The target is a thioredoxin from a Candidatus Saccharibacteria bacterium. The site spans the end of a helix, neighbouring loops and a strand, and the binder is an antibody Fv with heavy (HC) and light (LC) chains, each numbered sequentially. Structures and outcomes alike come from computer prediction, with nothing measured in a lab.

Target sequence: MKLVILYRPLSEHGSKTEEFMREYRRIYPESKIEVIEIDTREGMAMASLYDVVQYPAILALRTDGSVADIWQGDNFPLMQEVLATTRT

Starting antibody: VH: EVQLQQSGAELVKPGSSVKISCKTSGDTRKLPTMNWVKQSHGKSLEWIGNIILVNGKARYNQKFKGKATLTVDKSSSTAYIQLNSLTSEDSAVYYCARKPGPNLKYATGALAYWGQGTTLTVSS VL: DIVMTQSPASLSASVGDTVTITCRASEFIDDDLTWYQQKQGGSPQLLVYAASNLADAVPSRFSGSGSGTQFSLKINRLQPEDFGTYYCQHYRGGLRAFGGGTKLEIK

Modelled complex:
């Protein structure tokens, strides 16, 4: 299980997203997070693949690539909610 | 193998509403969305919108906002499109469609799995 | 909105011919173009993605090309099963739009 975070760093949501990631890593230091900037070829391809159209976006992906959950927009999930999803 | 099964043809009166279903069989855990497409009487295809199957969040082509409502029943793996205030311009074949899986990286925007289509006829 | 203009609208050809269908985007779409085949009575089927990549099980006599705003689908050595309607589609910003279609008929 890993989190993939899609966002634009120098944007309205950028600092909130970075704050969320810092807090998550502090609480759960062994968790795996992949961070992708949406204004790159890889970012746009990943957004298209999972039909992400609102940012920031947090994808909870199983090791086989199946989707456990997707959160998009300014409604950040609770830390407990994200961790519970990643442990399944 | 992924297969999409749609509900049957509909003949309805102007002003009414209709709900078309699309049920997925096969392993679709890697396919995050269901897309809906309209084909008017052998003419061009129009993308209506899509819905994220795990959480029911939908996005619409602006042309279809207010006309179409996308929903999902997660327990039955069934997606729905509801069409409201029907007119003769809504008469068409409606398809559900899904993207290829993540192993076809960079298949941006492609729709690999299509239902058989549902013919909607709106007549006075 | 990005408009996809497809030409010709219809085309008559014989088995064994080589045909080319074109698609033009009203704005730059890089290589975010998909081709579909629809046989009479059937659903659209994926042929080409990312302008030039053949989908699984698509015969090598099909080829896609182009980037930016101008795209082509070429069918070499036309077979009886190739007759039907062909559509291009763009994807940009989470939105999809299709061309008007090209009906390929037996001469």
């Amino acid at each position: 299980m890993k989190l993939v975070i899609l966002y634009r760093p120098l944007s309205e949501h950028g600092s909130k997203t970075e704050e969320f990631m810092r807090e998550y890593r502090r609480i759960y230091p062994e968790s795996k997070i992949e961070v992708i900037e949406i204004d790159t070829r890889e970012g746009m391809a990943m957004a298209s693949l999972y039909d992400v159209v609102q940012y920031p976006a947090i994808l909870a992906l199983r090791t086989d690539g199946s989707v456990a959950d997707i959160w998009q927009g300014d409604n950040f999930p609770l830390m407990q909610e994200v961790l519970a999803t990643t442990r399944t | 193998e992924v297969q999409l099964q749609q509900s049957g043809a509909e003949l309805v009166k102007p002003g009414s509403s209709v709900k078309i279903s699309c049920k997925t069989s096969g392993d679709t855990r890697k396919l995050p969305t269901m897309n809906w497409v309209k084909q008017s009487h052998g003419k061009s295809l129009e993308w209506i919108g899509n819905i994220i199957l795990v959480n029911g969040k939908a996005r619409y082509n602006q042309k279809f906002k207010g006309k179409a409502t996308l929903t999902v029943d997660k327990s039955s793996s069934t997606a729905y499109i509801q069409l409201n205030s029907l007119t003769s311009e809504d008469s068409a074949v409606y398809y559900c469609a899904r993207k290829p899986g993540p192993n076809l990286k960079y298949a941006t925007g492609a729709l690999a799995y299509w239902g058989q289509g549902t013919t909607l006829t709106v007549s006075s | 909105d990005i408009v996809m203009t497809q030409s010709p609208a219809s085309l008559s050809a014989s088995v064994g011919d080589t045909v080319t269908i074109t698609c033009r985007a009203s704005e730059f779409i890089d290589d975010d173009l998909t081709w579909y085949q629809q046989k009479q009575g059937g659903s659209p089927q994926l042929l080409v993605y990312a302008a030039s990549n053949l989908a699984d099980a698509v015969p090598s006599r099909f080829s896609g090309s182009g980037s930016g705003t101008q795209f082509s689908l070429k069918i070499n050595r036309l077979q009886p099963e190739d007759f039907g309607t062909y559509y291009c589609q763009h994807y940009r910003g989470g939105l999809r739009a299709f061309g008007g279609g090209t009906k390929l008929e037996i001469k």

At the outset, HC T33, HC K99 and LC R96 surround target D51, while HC R29 pairs with target D64. Each variant is compared with the reference, the best design so far.

What does HC I52→Y/L104→N do? The pair is predicted to stabilize the complex and becomes the reference. In CDR-H2, HC I52 only grazes target I70 and Q72. Tyrosine packs against target D51 and I70 and hydrogen-bonds to Q72 and the backbone of Y50 and D51. Its ring and hydroxyl probably suit this partly greasy, partly polar patch, since HC 104 makes no steady contact either way. The pose also shifts, however, so the credit is uncertain.

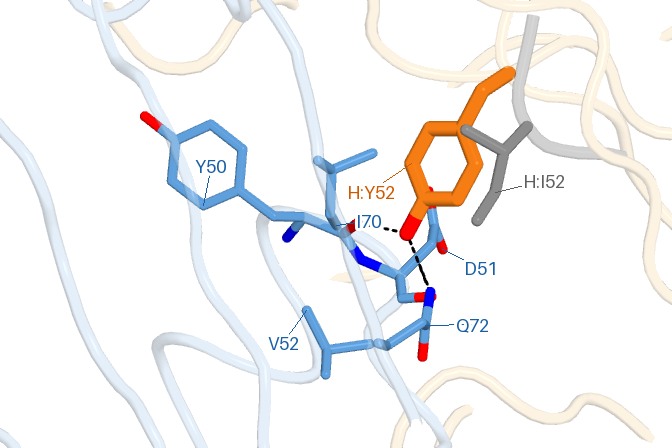
HC I52→Y is shown with the old side chain gray, the new one orange, and target Y50, D51, I70 and Q72 blue. In every panel, a dashed line is a polar contact in that particular model; the text goes by what most predictions agree on, which may be fewer bonds.

How does HC R29→N/T33→W with LC G94→Y fare? It is predicted to destabilize the complex greatly, leaving no reliable binding mode. HC T33 hydrogen-bonds to target D51 in the reference, and LC G94 lies near the same residue. Two bulky rings may crowd this spot.

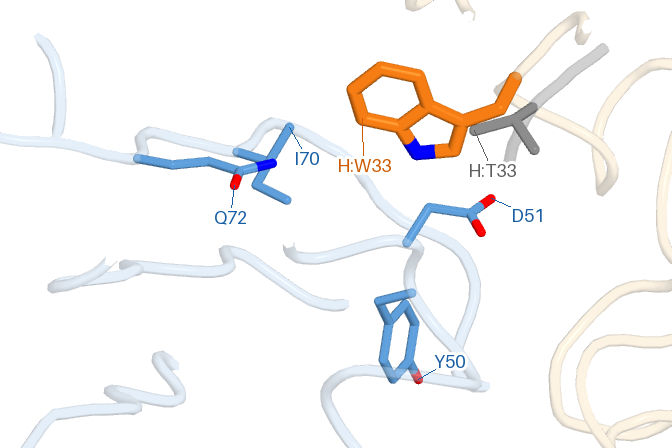
HC T33→W is shown near target Y50 and D51.

What about HC K30→A/P32→R, both in CDR-H1? A large destabilization is predicted, and the antibody cannot be placed with confidence. Both original residues only brush the target, so lost contacts explain little. Proline's rigidity may help shape the loop.

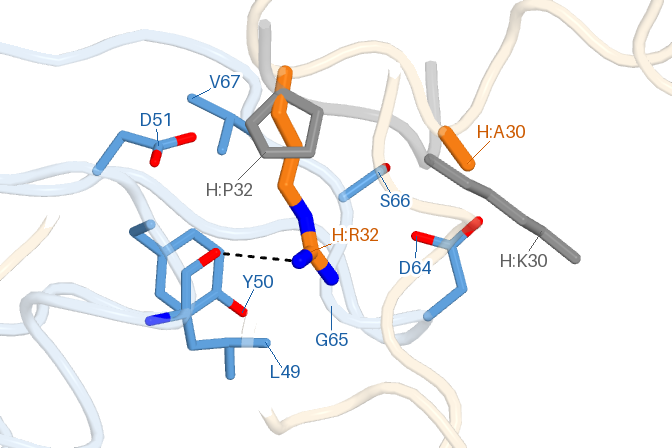
HC K30→A/P32→R is shown near target L49, D51, D64 and V67.

What follows from HC Y52→H/G109→D with LC Y91→F? The model predicts a much less stable complex, with no trustworthy pose. Histidine may be too short for the hydrogen bonds of HC Y52. The other two positions sit by target S48 and could also contribute.

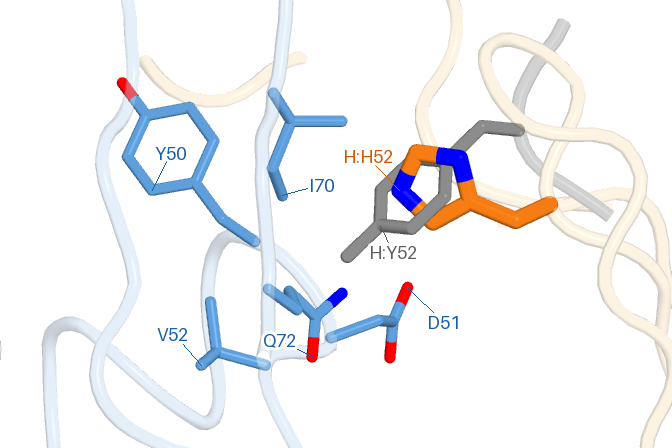
HC Y52→H is shown near target D51, I70 and Q72.

And HC R29→S/Y52→K with LC D31→N? These are predicted to destabilize the complex severely, and no dependable pose emerges. Serine removes a positive charge near target R62, but a flexible lysine at HC 52 probably cannot pack as the ring does.

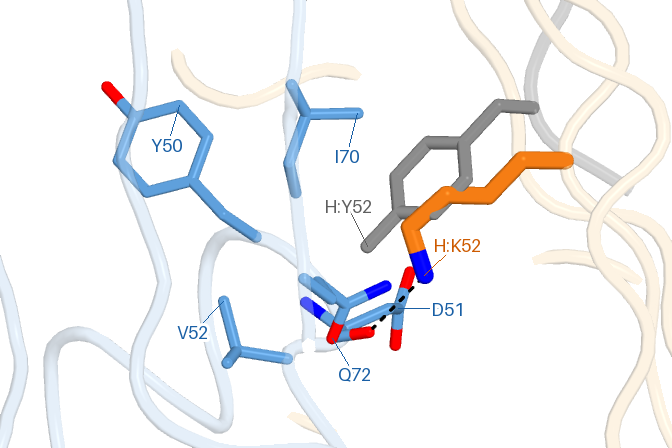
HC Y52→K is shown near target D51, I70 and Q72.

What happens with HC K57→L/P102→N/N103→H? Predicted stability is essentially unchanged, so the reference stays. HC L57 gains packing on target Q72. In CDR-H3, HC 102 loosens its contact with target L49, Y50 and G65, and HC 103 loses a hydrogen bond to the target D64 backbone. Gains and losses may cancel.

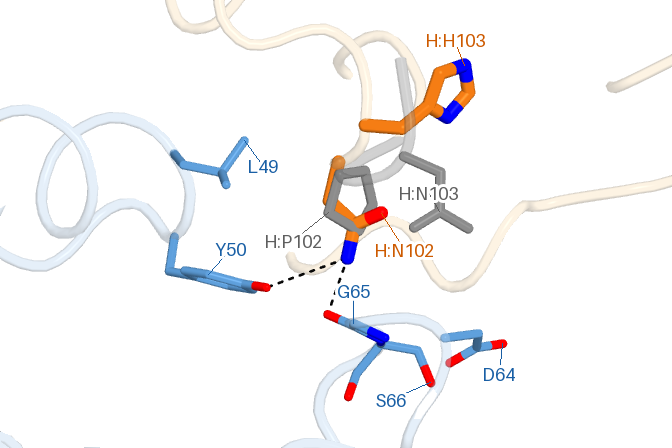
HC P102→N/N103→H is shown near target L49, Y50, D64 and G65.

How about HC T33→D with LC G93→S? Heavy destabilization is predicted, without a credible pose. Aspartate puts a negative charge where threonine hydrogen-bonds to target D51, which likely causes repulsion. The serine also adds a side chain close to target S48 and V52.

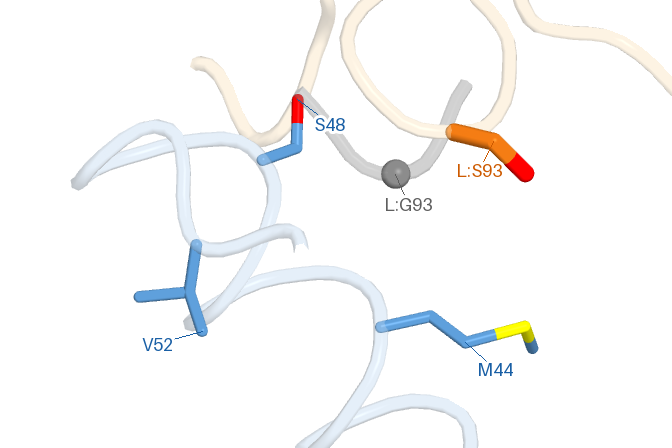
LC G93→S is shown near target M44, S48 and V52.

What does HC Y52→R with LC D30→E/G94→S bring? The variant is predicted to destabilize the complex. Arginine keeps the backbone hydrogen bonds and the packing on target I70, but loses the bond to target Q72 and the packing on D51. LC 30 also loses its salt bridge with target R41, so either position could be responsible.

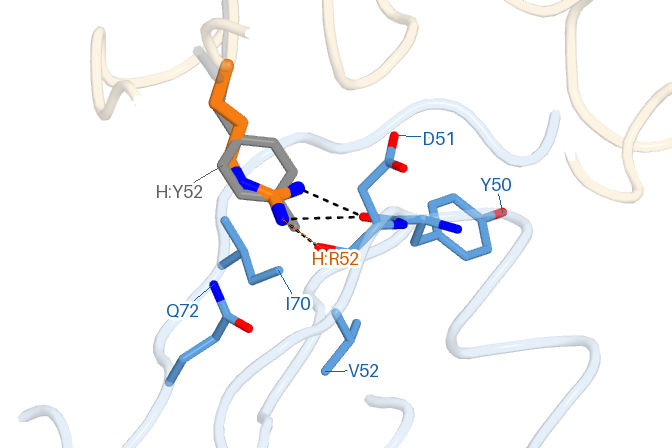
HC Y52→R is shown near target Y50, D51, I70 and Q72.

What comes of HC Y52→L/N103→G with LC L95→F? The complex is predicted to be far less stable, and its arrangement is uncertain. Leucine cannot make tyrosine's side-chain hydrogen bonds. The other substitutions alter residues that contact the target D64 backbone and V53.

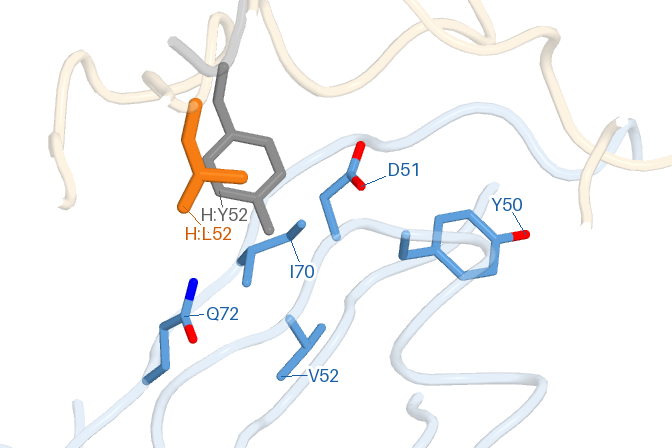
HC Y52→L is shown near target D51, I70 and Q72.

How does HC N50→Y/Y52→M compare? It is predicted to destabilize the complex. The new tyrosine at HC 50 hydrogen-bonds to the target D51 backbone, but HC M52 retains only packing on that residue. A nearby ring apparently does not replace the links to target I70 and Q72.

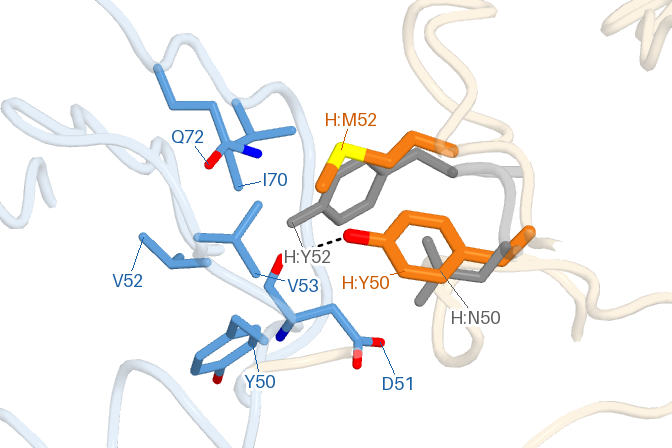
HC N50→Y/Y52→M is shown near target D51, I70 and Q72.

What is the effect of HC R29→Y with LC R96→W? The prediction is a more stable complex, and both substitutions enter the reference. Since the earlier pose shift, HC R29 has sat near the like-charged target R62. Tyrosine, which lightly touches target S66, may relieve that repulsion. LC W96 gives up a salt bridge with target D51 and makes no steady contact, so that bridge appears dispensable here.

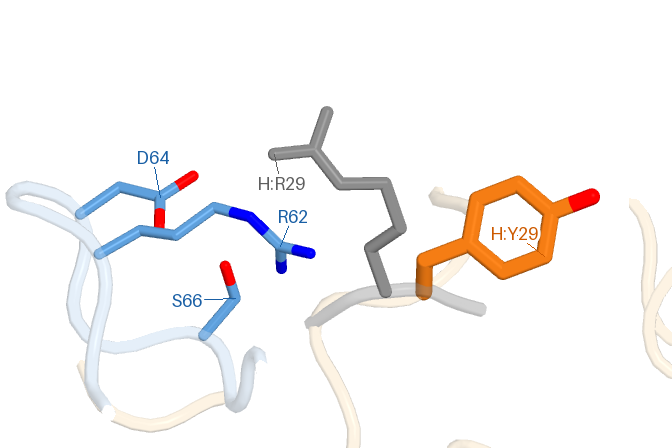
HC R29→Y is shown near target R62, D64 and S66.

Where does HC L31→R/K57→N lead? It is predicted to destabilize the complex sharply. HC R31 gains a hydrogen bond to the target L49 backbone, where leucine has no steady contact, and HC 57 loses only a faint touch on target I70. These contacts do not explain the drop, though a charge may sit poorly beside hydrophobic target L49 and Y50.

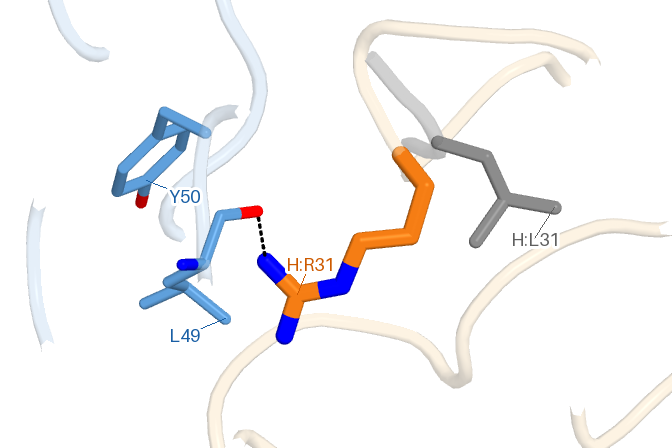
HC L31→R is shown near target L49 and Y50.

What about HC R59→Y/P102→T/G109→F? Together they are predicted to destabilize the complex. HC 59 still packs on target V53, but HC 102 leaves target G65, and HC F109 finds no steady partner. HC K99 also stops packing on target D51, perhaps because CDR-H3 rearranges.

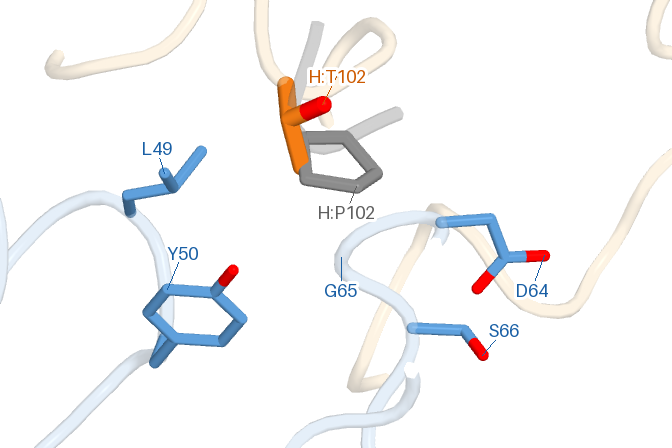
HC P102→T is shown near target L49 and G65.

How does HC Y52→M/T108→P do? The predicted destabilization is large. HC P108 gains packing on target A45 and S48, but methionine keeps only the contact with target I70, and HC N55 loses its hydrogen bond to that residue's backbone. The added packing seemingly cannot offset the missing polar bonds.

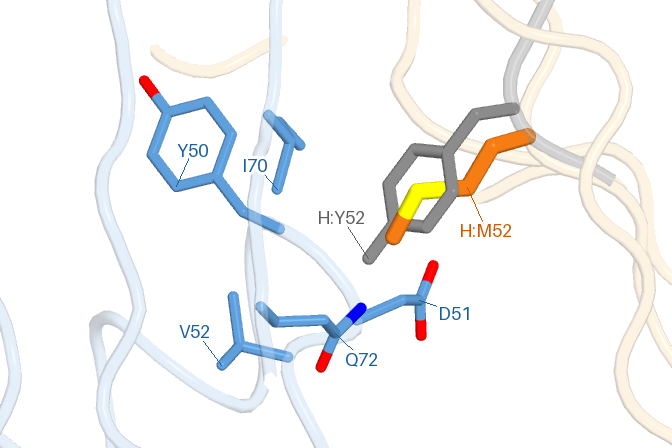
HC Y52→M is shown near target D51, I70 and Q72.

What results from HC K30→L/K57→N with LC L95→D? This set is predicted to stabilize the complex and is carried forward. None of the new side chains contacts the target steadily, so the benefit is probably indirect. HC L31 now packs on target L49 and Y50, and HC P32 on target V67, suggesting a better seated CDR-H1. HC K57→N also accompanied HC L31→R, which makes that arginine the likelier cause of the earlier drop.

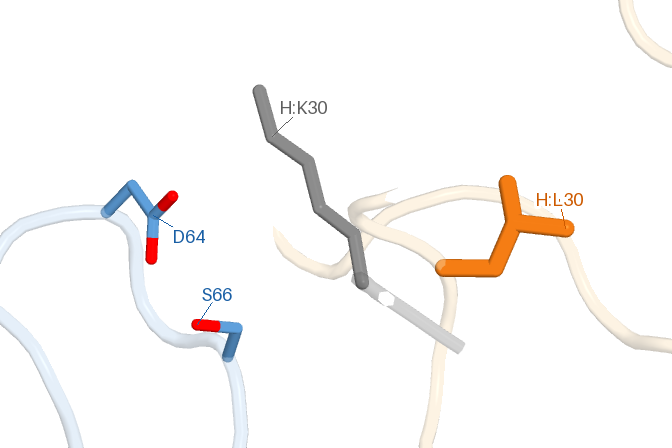
HC K30→L is shown near target D64 and S66.

What happens with HC Y52→M/N57→F/K99→I? A steep loss of stability is predicted, with no convincing pose. Besides removing tyrosine's hydrogen bonds, the variant takes away the lysine that salt-bridges target D51 and bonds to the S48 backbone. The aspartate is probably left short of polar partners.

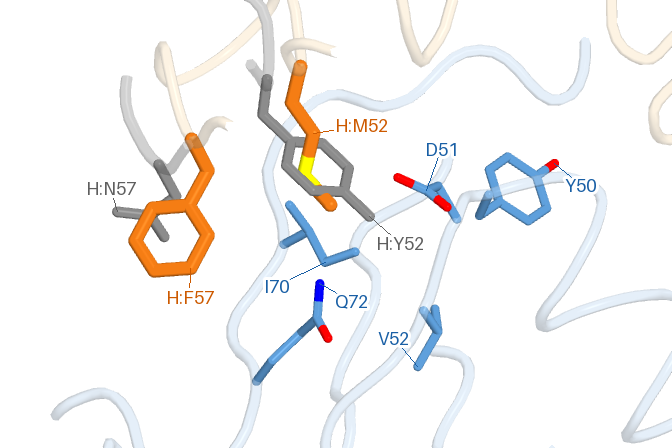
HC Y52→M/N57→F is shown near target D51, I70 and Q72.

And HC P32→D/Y52→R/R59→L? These are predicted to destabilize the complex strongly, leaving the pose unresolved. All three original residues pack on the target: proline on Y50 and V67, tyrosine on D51 and I70, and arginine on V53. Aspartate seems ill suited to the proline's hydrophobic neighbours, but no single cause can be separated.

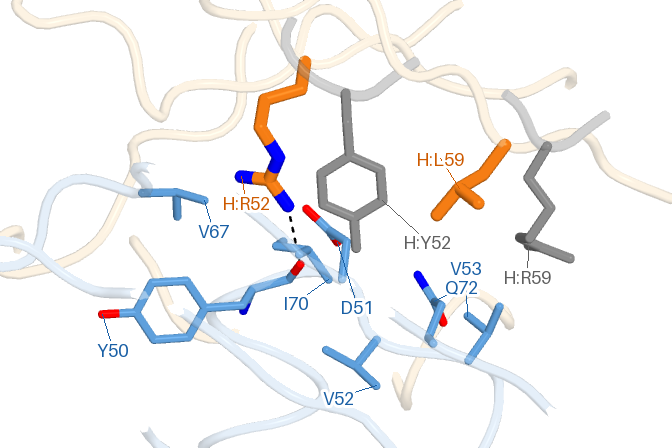
HC P32→D/Y52→R/R59→L is shown through its HC 52 and HC 59 substitutions, near target D51, V53 and I70.

What does HC P32→K/R59→H do? The complex is predicted to be greatly destabilized. Histidine keeps the contact with target V53, while lysine holds target Y50 but loses V67. Packing on target D64 and S48 also thins. All three replacements of HC P32 are charged and fare badly, always alongside other substitutions, which suggests a need for something compact and nonpolar.

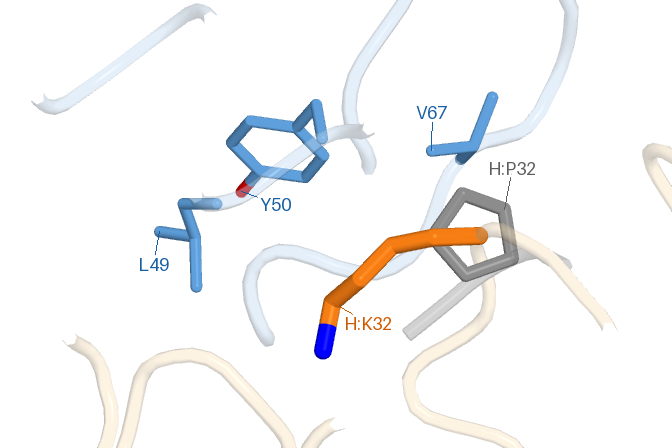
HC P32→K is shown near target L49, Y50 and V67.

The best design overall carries HC R29→Y/K30→L/I52→Y/K57→N/L104→N and LC L95→D/R96→W. It is predicted to form a far more stable complex than the starting antibody, with a confidently modelled interface.

Final antibody: VH: EVQLQQSGAELVKPGSSVKISCKTSGDTYLLPTMNWVKQSHGKSLEWIGNIYLVNGNARYNQKFKGKATLTVDKSSSTAYIQLNSLTSEDSAVYYCARKPGPNNKYATGALAYWGQGTTLTVSS VL: DIVMTQSPASLSASVGDTVTITCRASEFIDDDLTWYQQKQGGSPQLLVYAASNLADAVPSRFSGSGSGTQFSLKINRLQPEDFGTYYCQHYRGGDWAFGGGTKLEIK

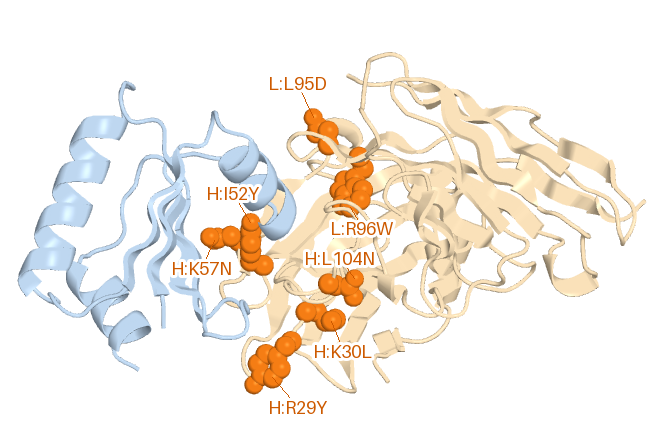
The final complex shows the target pale blue, the antibody pale orange, and side chains that differ from the start as orange spheres.

The predictions favor a binder that surrounds target D51 with polar partners: a small, neutral hydrogen-bonding residue at HC 33, a positive charge at HC 99, and tyrosines at HC 52 and LC 91. HC Y52 also reaches target I70 and Q72, and every variant that replaces it loses ground, although none changes it alone.

Around this centre, the models favor nonpolar HC L31 and P32 against target L49, Y50 and V67, and an uncharged ring at HC 29 against target D64 and S66. HC V54, N55 and R59 hold target V67, I70 and V53, while HC P102 and T108 cover target G65, S48 and L49. The predictions argue against charges at HC 31 or 32, acid or bulk at HC 33, a positive charge near target R62, and trading the hydrogen bonds around target D51 for packing alone.